Designing a nanobody against a CRM domain protein

The surface this nanobody covers is made of helices and neighboring loops, with hydrophobic side chains set among polar and charged ones. It belongs to a CRM domain-containing protein from Verrucomicrobiota, and the sequence may represent just one domain of that protein. Every structure and every effect on binding described here comes from computation, not experiment.

Target: MSAPLTTRQICDLRGRAQRLEAVLKLGKLGITDGFLKSVNEALDQHELIKIKFADLKDQKRELAPQLATLTTSTLVTLIGNVAVLYRQQADPEKRKVDLD

Starting nanobody: QVQLQESGGGVVGPGGSLRLACAFSGRTSDIYVMAWFRQTPGEERDFVAAIVMSGGTTSYGDFVEGRFTITRDNAKNTVNLQMNFLKPEDTADYYCAAMVILSSYRRKQYWGQGTQVTVSS

Folding the sequences together gives this model.
């Protein structure tokens, strides 16, 4: 797990996330191994992603932190039924999000 | 490579307890999360519990409701799942998983063979 993001970095990411479309939707099956693979691939590809709770909305406050834990990502925000996750790409040449 | 071996499954009555263990070996320094999943026939594997290796943060599926506890034993390279107040709904194959970051920057999940837990009335 990388170093914690600063308050400034979190605010920057939150602002960037406003223009994003959700790349994944969490359905009735919840967190499955297939869904985790999809989240990890999306984080590797985009670094900053939105996940929409298409189901299990009453569990979002439990599920969103679980997703962050299982993917070693940061839960940037949970607004309405959308979780925003951030994970820096390990390969410096593939990074898309500049946190400065 | 990471090798996982589960143990501790069995048959127990409702309200009973079982303790599952997962021994992990191989390139264990690359493991960032150890987790338990469970599976009933015809279903995908459901998340049960996880522990982050670098700080010990734990997470549980909502159905656990405080009945299970995941712990790590650094001396034995094991992760344990203490399961209390078992219900027939907890009957499943329980799988240990190691979540690993490979040198190629890919994340990979390694799985054990599973251990059956049966809760019967």

Numbering is sequential along each chain and follows no antibody scheme. The starting design meets the target with both its framework and its CDR loops. Each step makes one substitution in the nanobody and compares the result with the incumbent, the best design so far.

Step 1. We begin with lysine in place of Met99, a CDR3 residue that grazes the target's Leu36 and Leu70. Predicted binding is reduced, and the starting design remains the incumbent. The variant cannot be placed reliably on the target. A likely reason is the cost of bringing a charge next to leucines, which cannot compensate it for lost water.

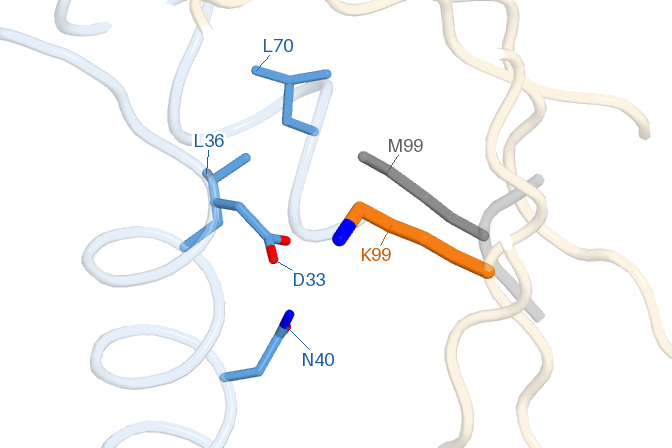
Lysine in place of Met99 near target Asp33, Leu36, Asn40 and Leu70, with the old side chain gray, the new one orange and the target's residues blue. In every panel, a dashed line is a polar contact in that particular model; only those that persist from model to model count as bonds in the text.

Step 2. Next comes phenylalanine in place of Tyr105, whose ring in CDR3 rests against the target's Ala90 and Asp91. Predicted binding is essentially unchanged, so the incumbent stays. Phenylalanine keeps the same partners, suggesting that the hydroxyl adds little. Elsewhere, the binder's Glu44 and Ser59 pick up target Leu29 and Thr69 respectively, while its Phe47 loses target Ile31.

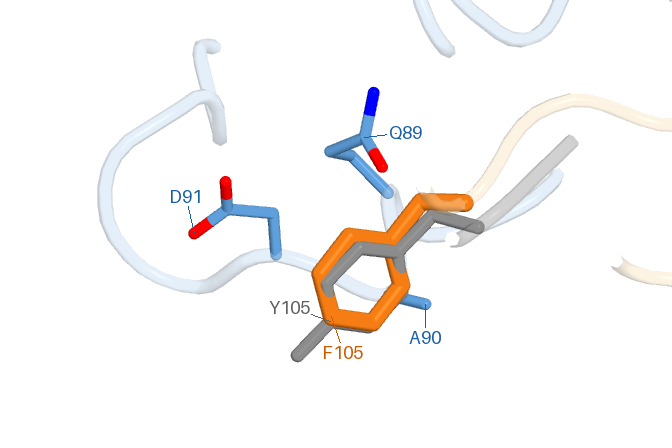
Phenylalanine in place of Tyr105, with target Gln89, Ala90 and Asp91.

Step 3. Consider glutamine in place of Arg107. This CDR3 arginine hydrogen-bonds to the target's Thr72 and lies against its Arg87, despite their like charges. The calculation disfavors the substitution and yields no dependable complex. Glutamine probably lacks the reach and hydrogen-bonding geometry of arginine, a loss that removing the charge repulsion does not offset.

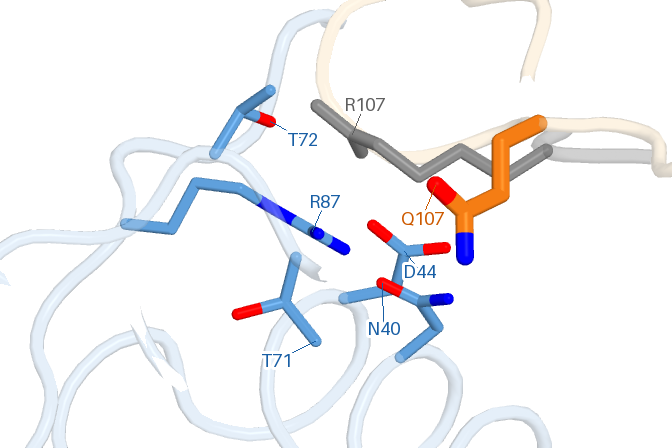
Glutamine in place of Arg107, laid onto the earlier design's pose, with target Asn40, Asp44, Thr71, Thr72 and Arg87.

Step 4. In CDR2 we try phenylalanine in place of Val52, which only brushes the target's Thr69. Predicted binding falls, and the variant's position on the target is uncertain. The ring may be too large for a site that suits a compact hydrophobic group.

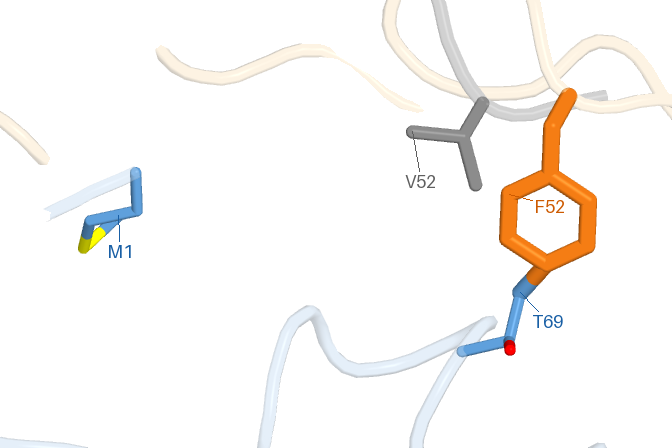
Phenylalanine in place of Val52, with target Met1 and Thr69.

Step 5. This step puts tryptophan in place of Arg107, the partner of the target's Thr72 and Arg87. The variant is disfavored by the calculation, leaving the starting design as incumbent. No trustworthy binding mode emerges. A rigid indole with a single donor group is presumably a poor stand-in for a flexible arginine in these polar surroundings.

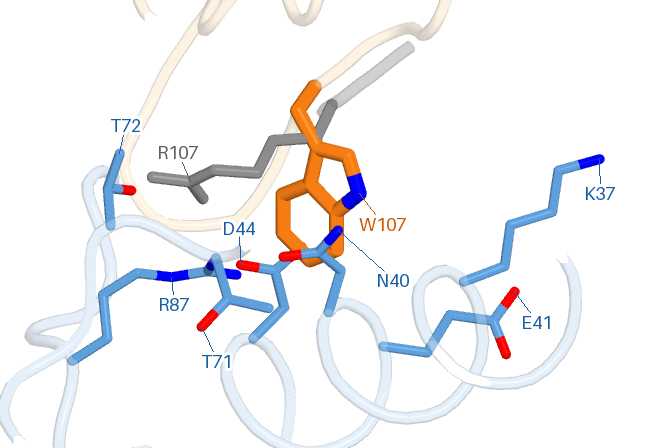
Tryptophan in place of Arg107, laid onto the earlier design's pose, with target Lys37, Asn40, Glu41, Asp44, Thr71, Thr72 and Arg87.

Step 6. Now take isoleucine in place of Val33, a CDR1 residue in marginal contact with the target's Thr69 and Leu70. Predicted binding is improved, and the Ile33 design becomes the incumbent. Isoleucine settles against target Leu70, and the binder's Ser59 gains a hydrogen bond to target Gln66. The extra carbon plausibly fills a small gap while preserving valine's branched, hydrophobic character.

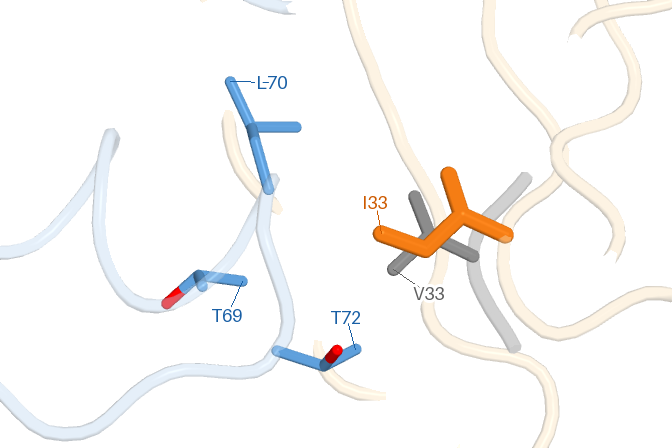
Isoleucine in place of Val33, with target Thr69, Leu70 and Thr72.

Step 7. We test glycine in place of Ser59, the CDR2 residue now hydrogen-bonded to the target's Gln66. Predicted binding is greatly reduced, with no reliable arrangement of the two chains. Glycine removes the hydroxyl and makes the backbone more flexible, and either effect could be responsible.

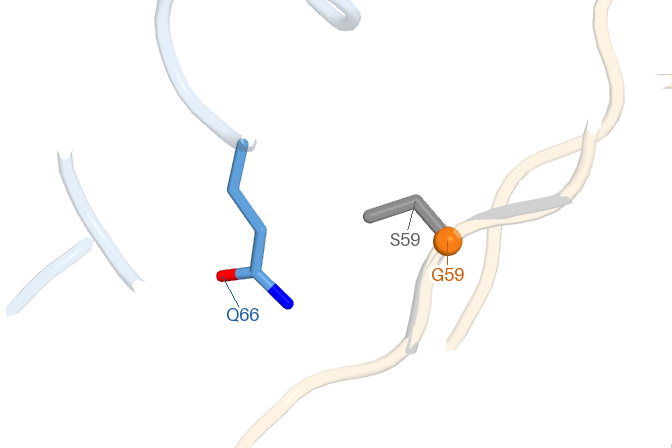
Glycine in place of Ser59, laid onto the earlier design's pose, with target Gln66.

Step 8. The Ile33 incumbent receives phenylalanine in place of Tyr105, which lies against the target's Ala90 and Asp91. The calculation shows no clear preference, and tyrosine is retained. Both contacts survive, so the ring appears able to make them without its hydroxyl.

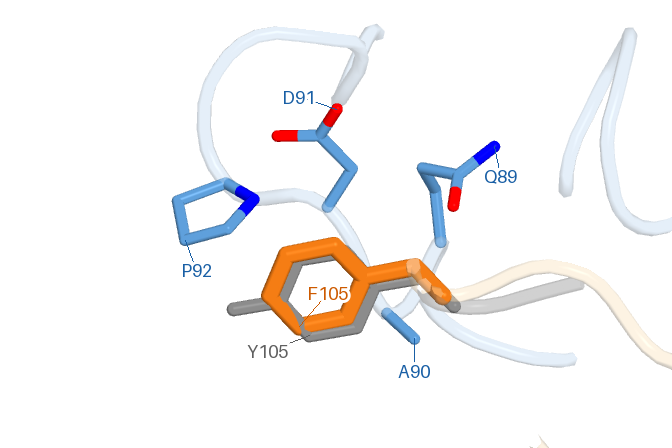
Phenylalanine in place of Tyr105, with target Gln89, Ala90, Asp91 and Pro92.

Step 9. Here the substitution is lysine in place of Arg107, which in this incumbent touches the target's Asn40 and Arg87 and hydrogen-bonds to its Thr72. The calculation strongly disfavors it and finds no convincing complex. Positive charge alone seems insufficient. Lysine keeps the potential repulsion from target Arg87 but lacks the flat guanidinium group that lets arginine donate hydrogen bonds in several directions.

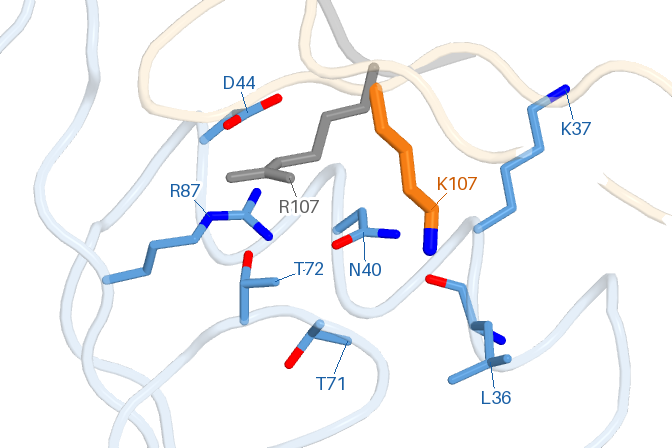
Lysine in place of Arg107, laid onto the earlier design's pose, with target Leu36, Lys37, Asn40, Asp44, Thr71, Thr72 and Arg87.

Step 10. We turn to valine in place of Met99, which lightly touches the target's Leu36 and Leu70. This substitution is favored by the calculation, so the incumbent now carries Ile33 and Val99. Valine itself only skims target Thr72, and most changes occur elsewhere. The binder's Tyr32 reaches target Met1, and its Ile33 shifts from target Leu70 to Thr69. Its Glu44 gains a hydrogen bond to the backbone of target Gly34 and no longer sits near the like charge of Asp33, though its Arg45 loses a packing contact with that aspartate. A compact, uncharged residue at 99 may let the whole nanobody seat itself better.

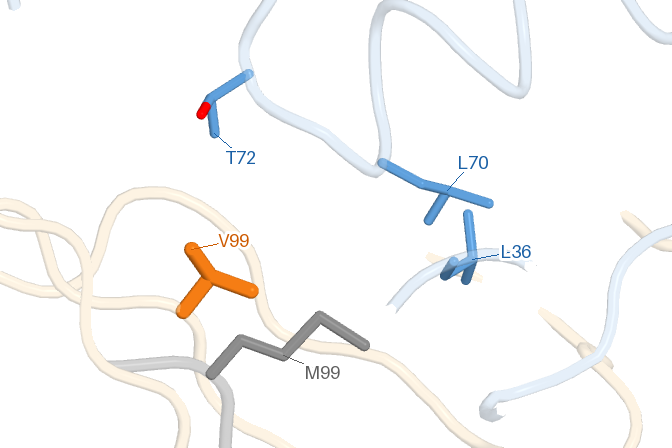
Valine in place of Met99, with target Leu36, Leu70 and Thr72.

Step 11. Further along CDR3, we try arginine in place of Ser104, which has only a glancing contact with the target's Ala90. Predicted binding drops sharply, and the model cannot settle on a placement. So faint a contact does not explain the loss, although a long, charged side chain might crowd the site or disturb the loop.

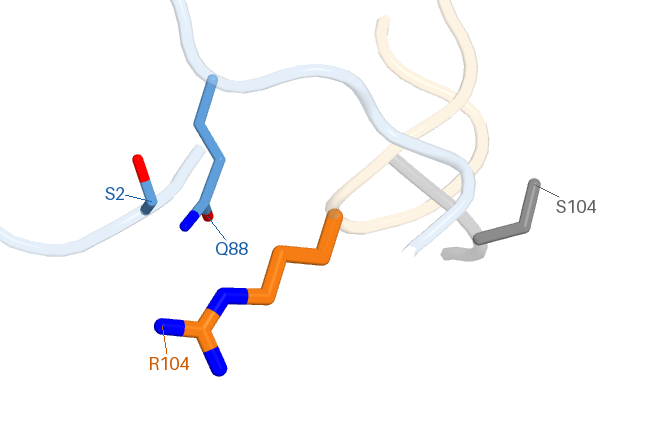
Arginine in place of Ser104, laid onto the earlier design's pose, with target Ser2 and Gln88.

Step 12. The incumbent with Ile33 and Val99 receives glycine in place of Ser59, which still hydrogen-bonds to the target's Gln66. The variant is heavily disfavored by the calculation and has no dependable docking arrangement. Seeing this in two backgrounds strengthens the inference that serine matters, through its hydrogen bond or by steadying the backbone.

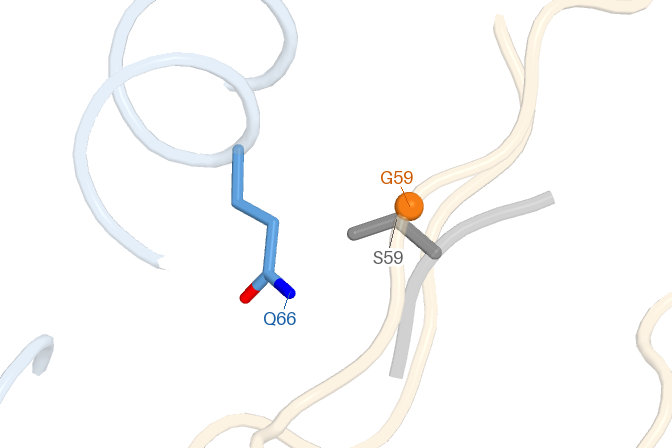
Glycine in place of Ser59, with target Gln66.

Step 13. Next is tyrosine in place of Arg107, which now hydrogen-bonds to the target's Thr72 and to the backbone of its Leu70, still near its Arg87. Predicted binding is much reduced, and the bound orientation is unresolved. With glutamine, tryptophan, lysine and tyrosine all disfavored, the site seems to need arginine's combination of length, flexibility and donor groups.

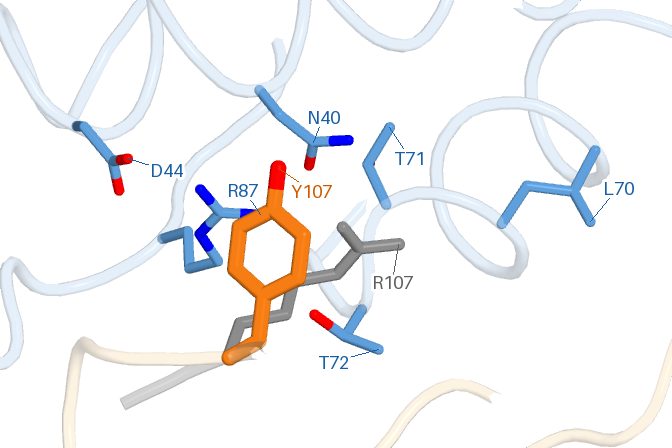
Tyrosine in place of Arg107, laid onto the earlier design's pose, with target Asn40, Asp44, Leu70, Thr71, Thr72 and Arg87.

Step 14. In CDR1 we put lysine in place of Tyr32, which leans on the target's Met1. Predicted binding improves, and Lys32 joins Ile33 and Val99 in the new incumbent. Lysine keeps the Met1 contact, and the binder's Tyr105 regains contact with target Ala90. The lysine's hydrocarbon stem may lie along the methionine while its charge stays in water, but the contacts do not clearly explain the gain.

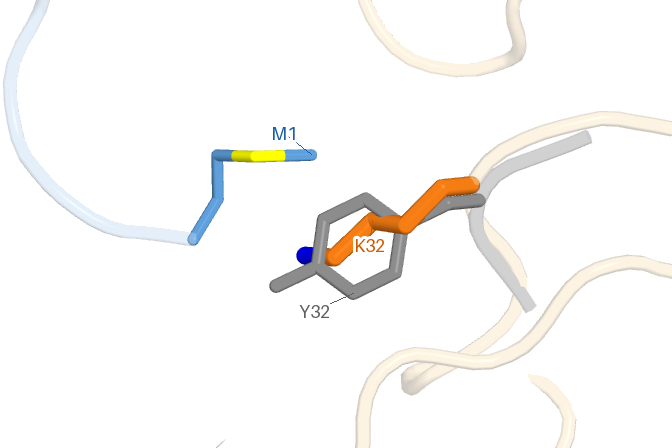
Lysine in place of Tyr32, with target Met1.

Step 15. Consider threonine in place of Val52, at the fringe of the target's Thr69. The calculation disfavors it, so valine stays. Threonine makes the same faint contact, but the binder's Tyr105 loses target Ala90 and its Arg107 loses a hydrogen bond that the incumbent makes to target Asn40. Since threonine matches valine in shape and phenylalanine is also disfavored, this position probably prefers a side chain both small and nonpolar.

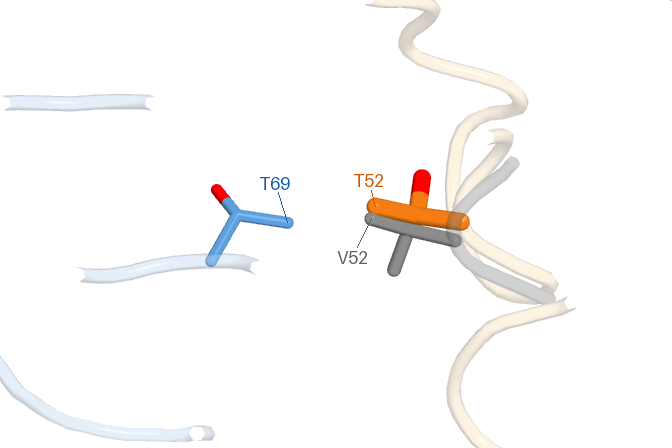
Threonine in place of Val52, with target Thr69.

Step 16. This step puts leucine in place of Ile101, a CDR3 residue nestled against the target's Thr72. Predicted binding is reduced, and the incumbent stands. Leucine contacts target Met1 instead of Thr72, and the binder's Arg107 loses its hydrogen bond to target Asn40. The two side chains are isomers, so the position of the branch likely determines the fit.

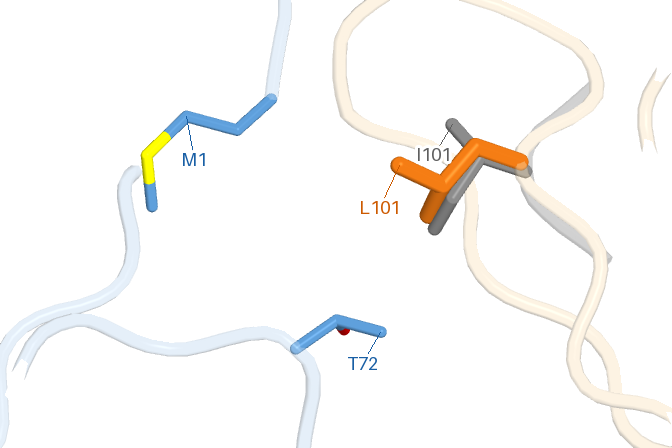
Leucine in place of Ile101, with target Met1 and Thr72.

The best design overall is the incumbent from step 14, carrying Lys32, Ile33 and Val99. The calculation favors it over the starting design by a wide margin and models its interface with confidence.

Final nanobody: QVQLQESGGGVVGPGGSLRLACAFSGRTSDIKIMAWFRQTPGEERDFVAAIVMSGGTTSYGDFVEGRFTITRDNAKNTVNLQMNFLKPEDTADYYCAAVVILSSYRRKQYWGQGTQVTVSS

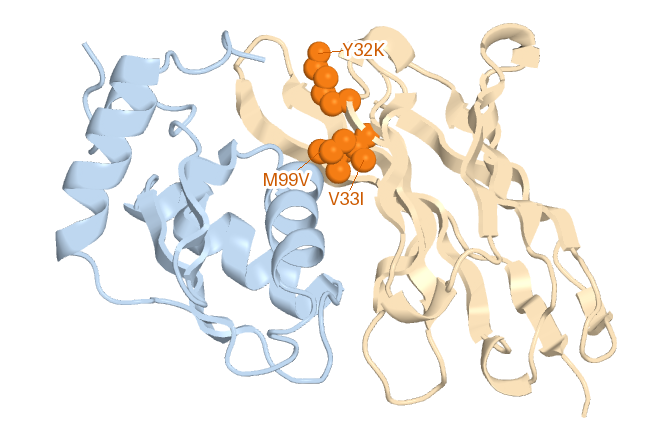
The whole final complex, with the target pale blue, the binder pale orange and the side chains that differ from the start as orange spheres.

What does this target want from a binder? The predictions favor arginine at binder position 107, hydrogen-bonding to the target's Asn40, Thr72 and Leu70 backbone, and serine at 59, hydrogen-bonding to its Gln66. Around target Thr69 to Thr72, they favor branched hydrophobic side chains on the binder: isoleucine at 33 and 101, and valine at 52 and 99. Lysine is preferred to tyrosine at 32, beside target Met1, while either tyrosine or phenylalanine serves at 105, against target Ala90.

The framework also carries much of the modelled interface, though these steps do not test it. The binder's Phe37, Glu44, Arg45, Phe47 and Trp111 cover the target's stretch from Ile31 to Leu36, with Phe47 also reaching Leu70, and its Tyr60 and Asp62 meet target Gln66 and Gln59 respectively.

The predictions argue against replacing the binder's Arg107, and against glycine at 59, lysine at 99, arginine at 104, leucine at 101, and a bulky or polar side chain at 52.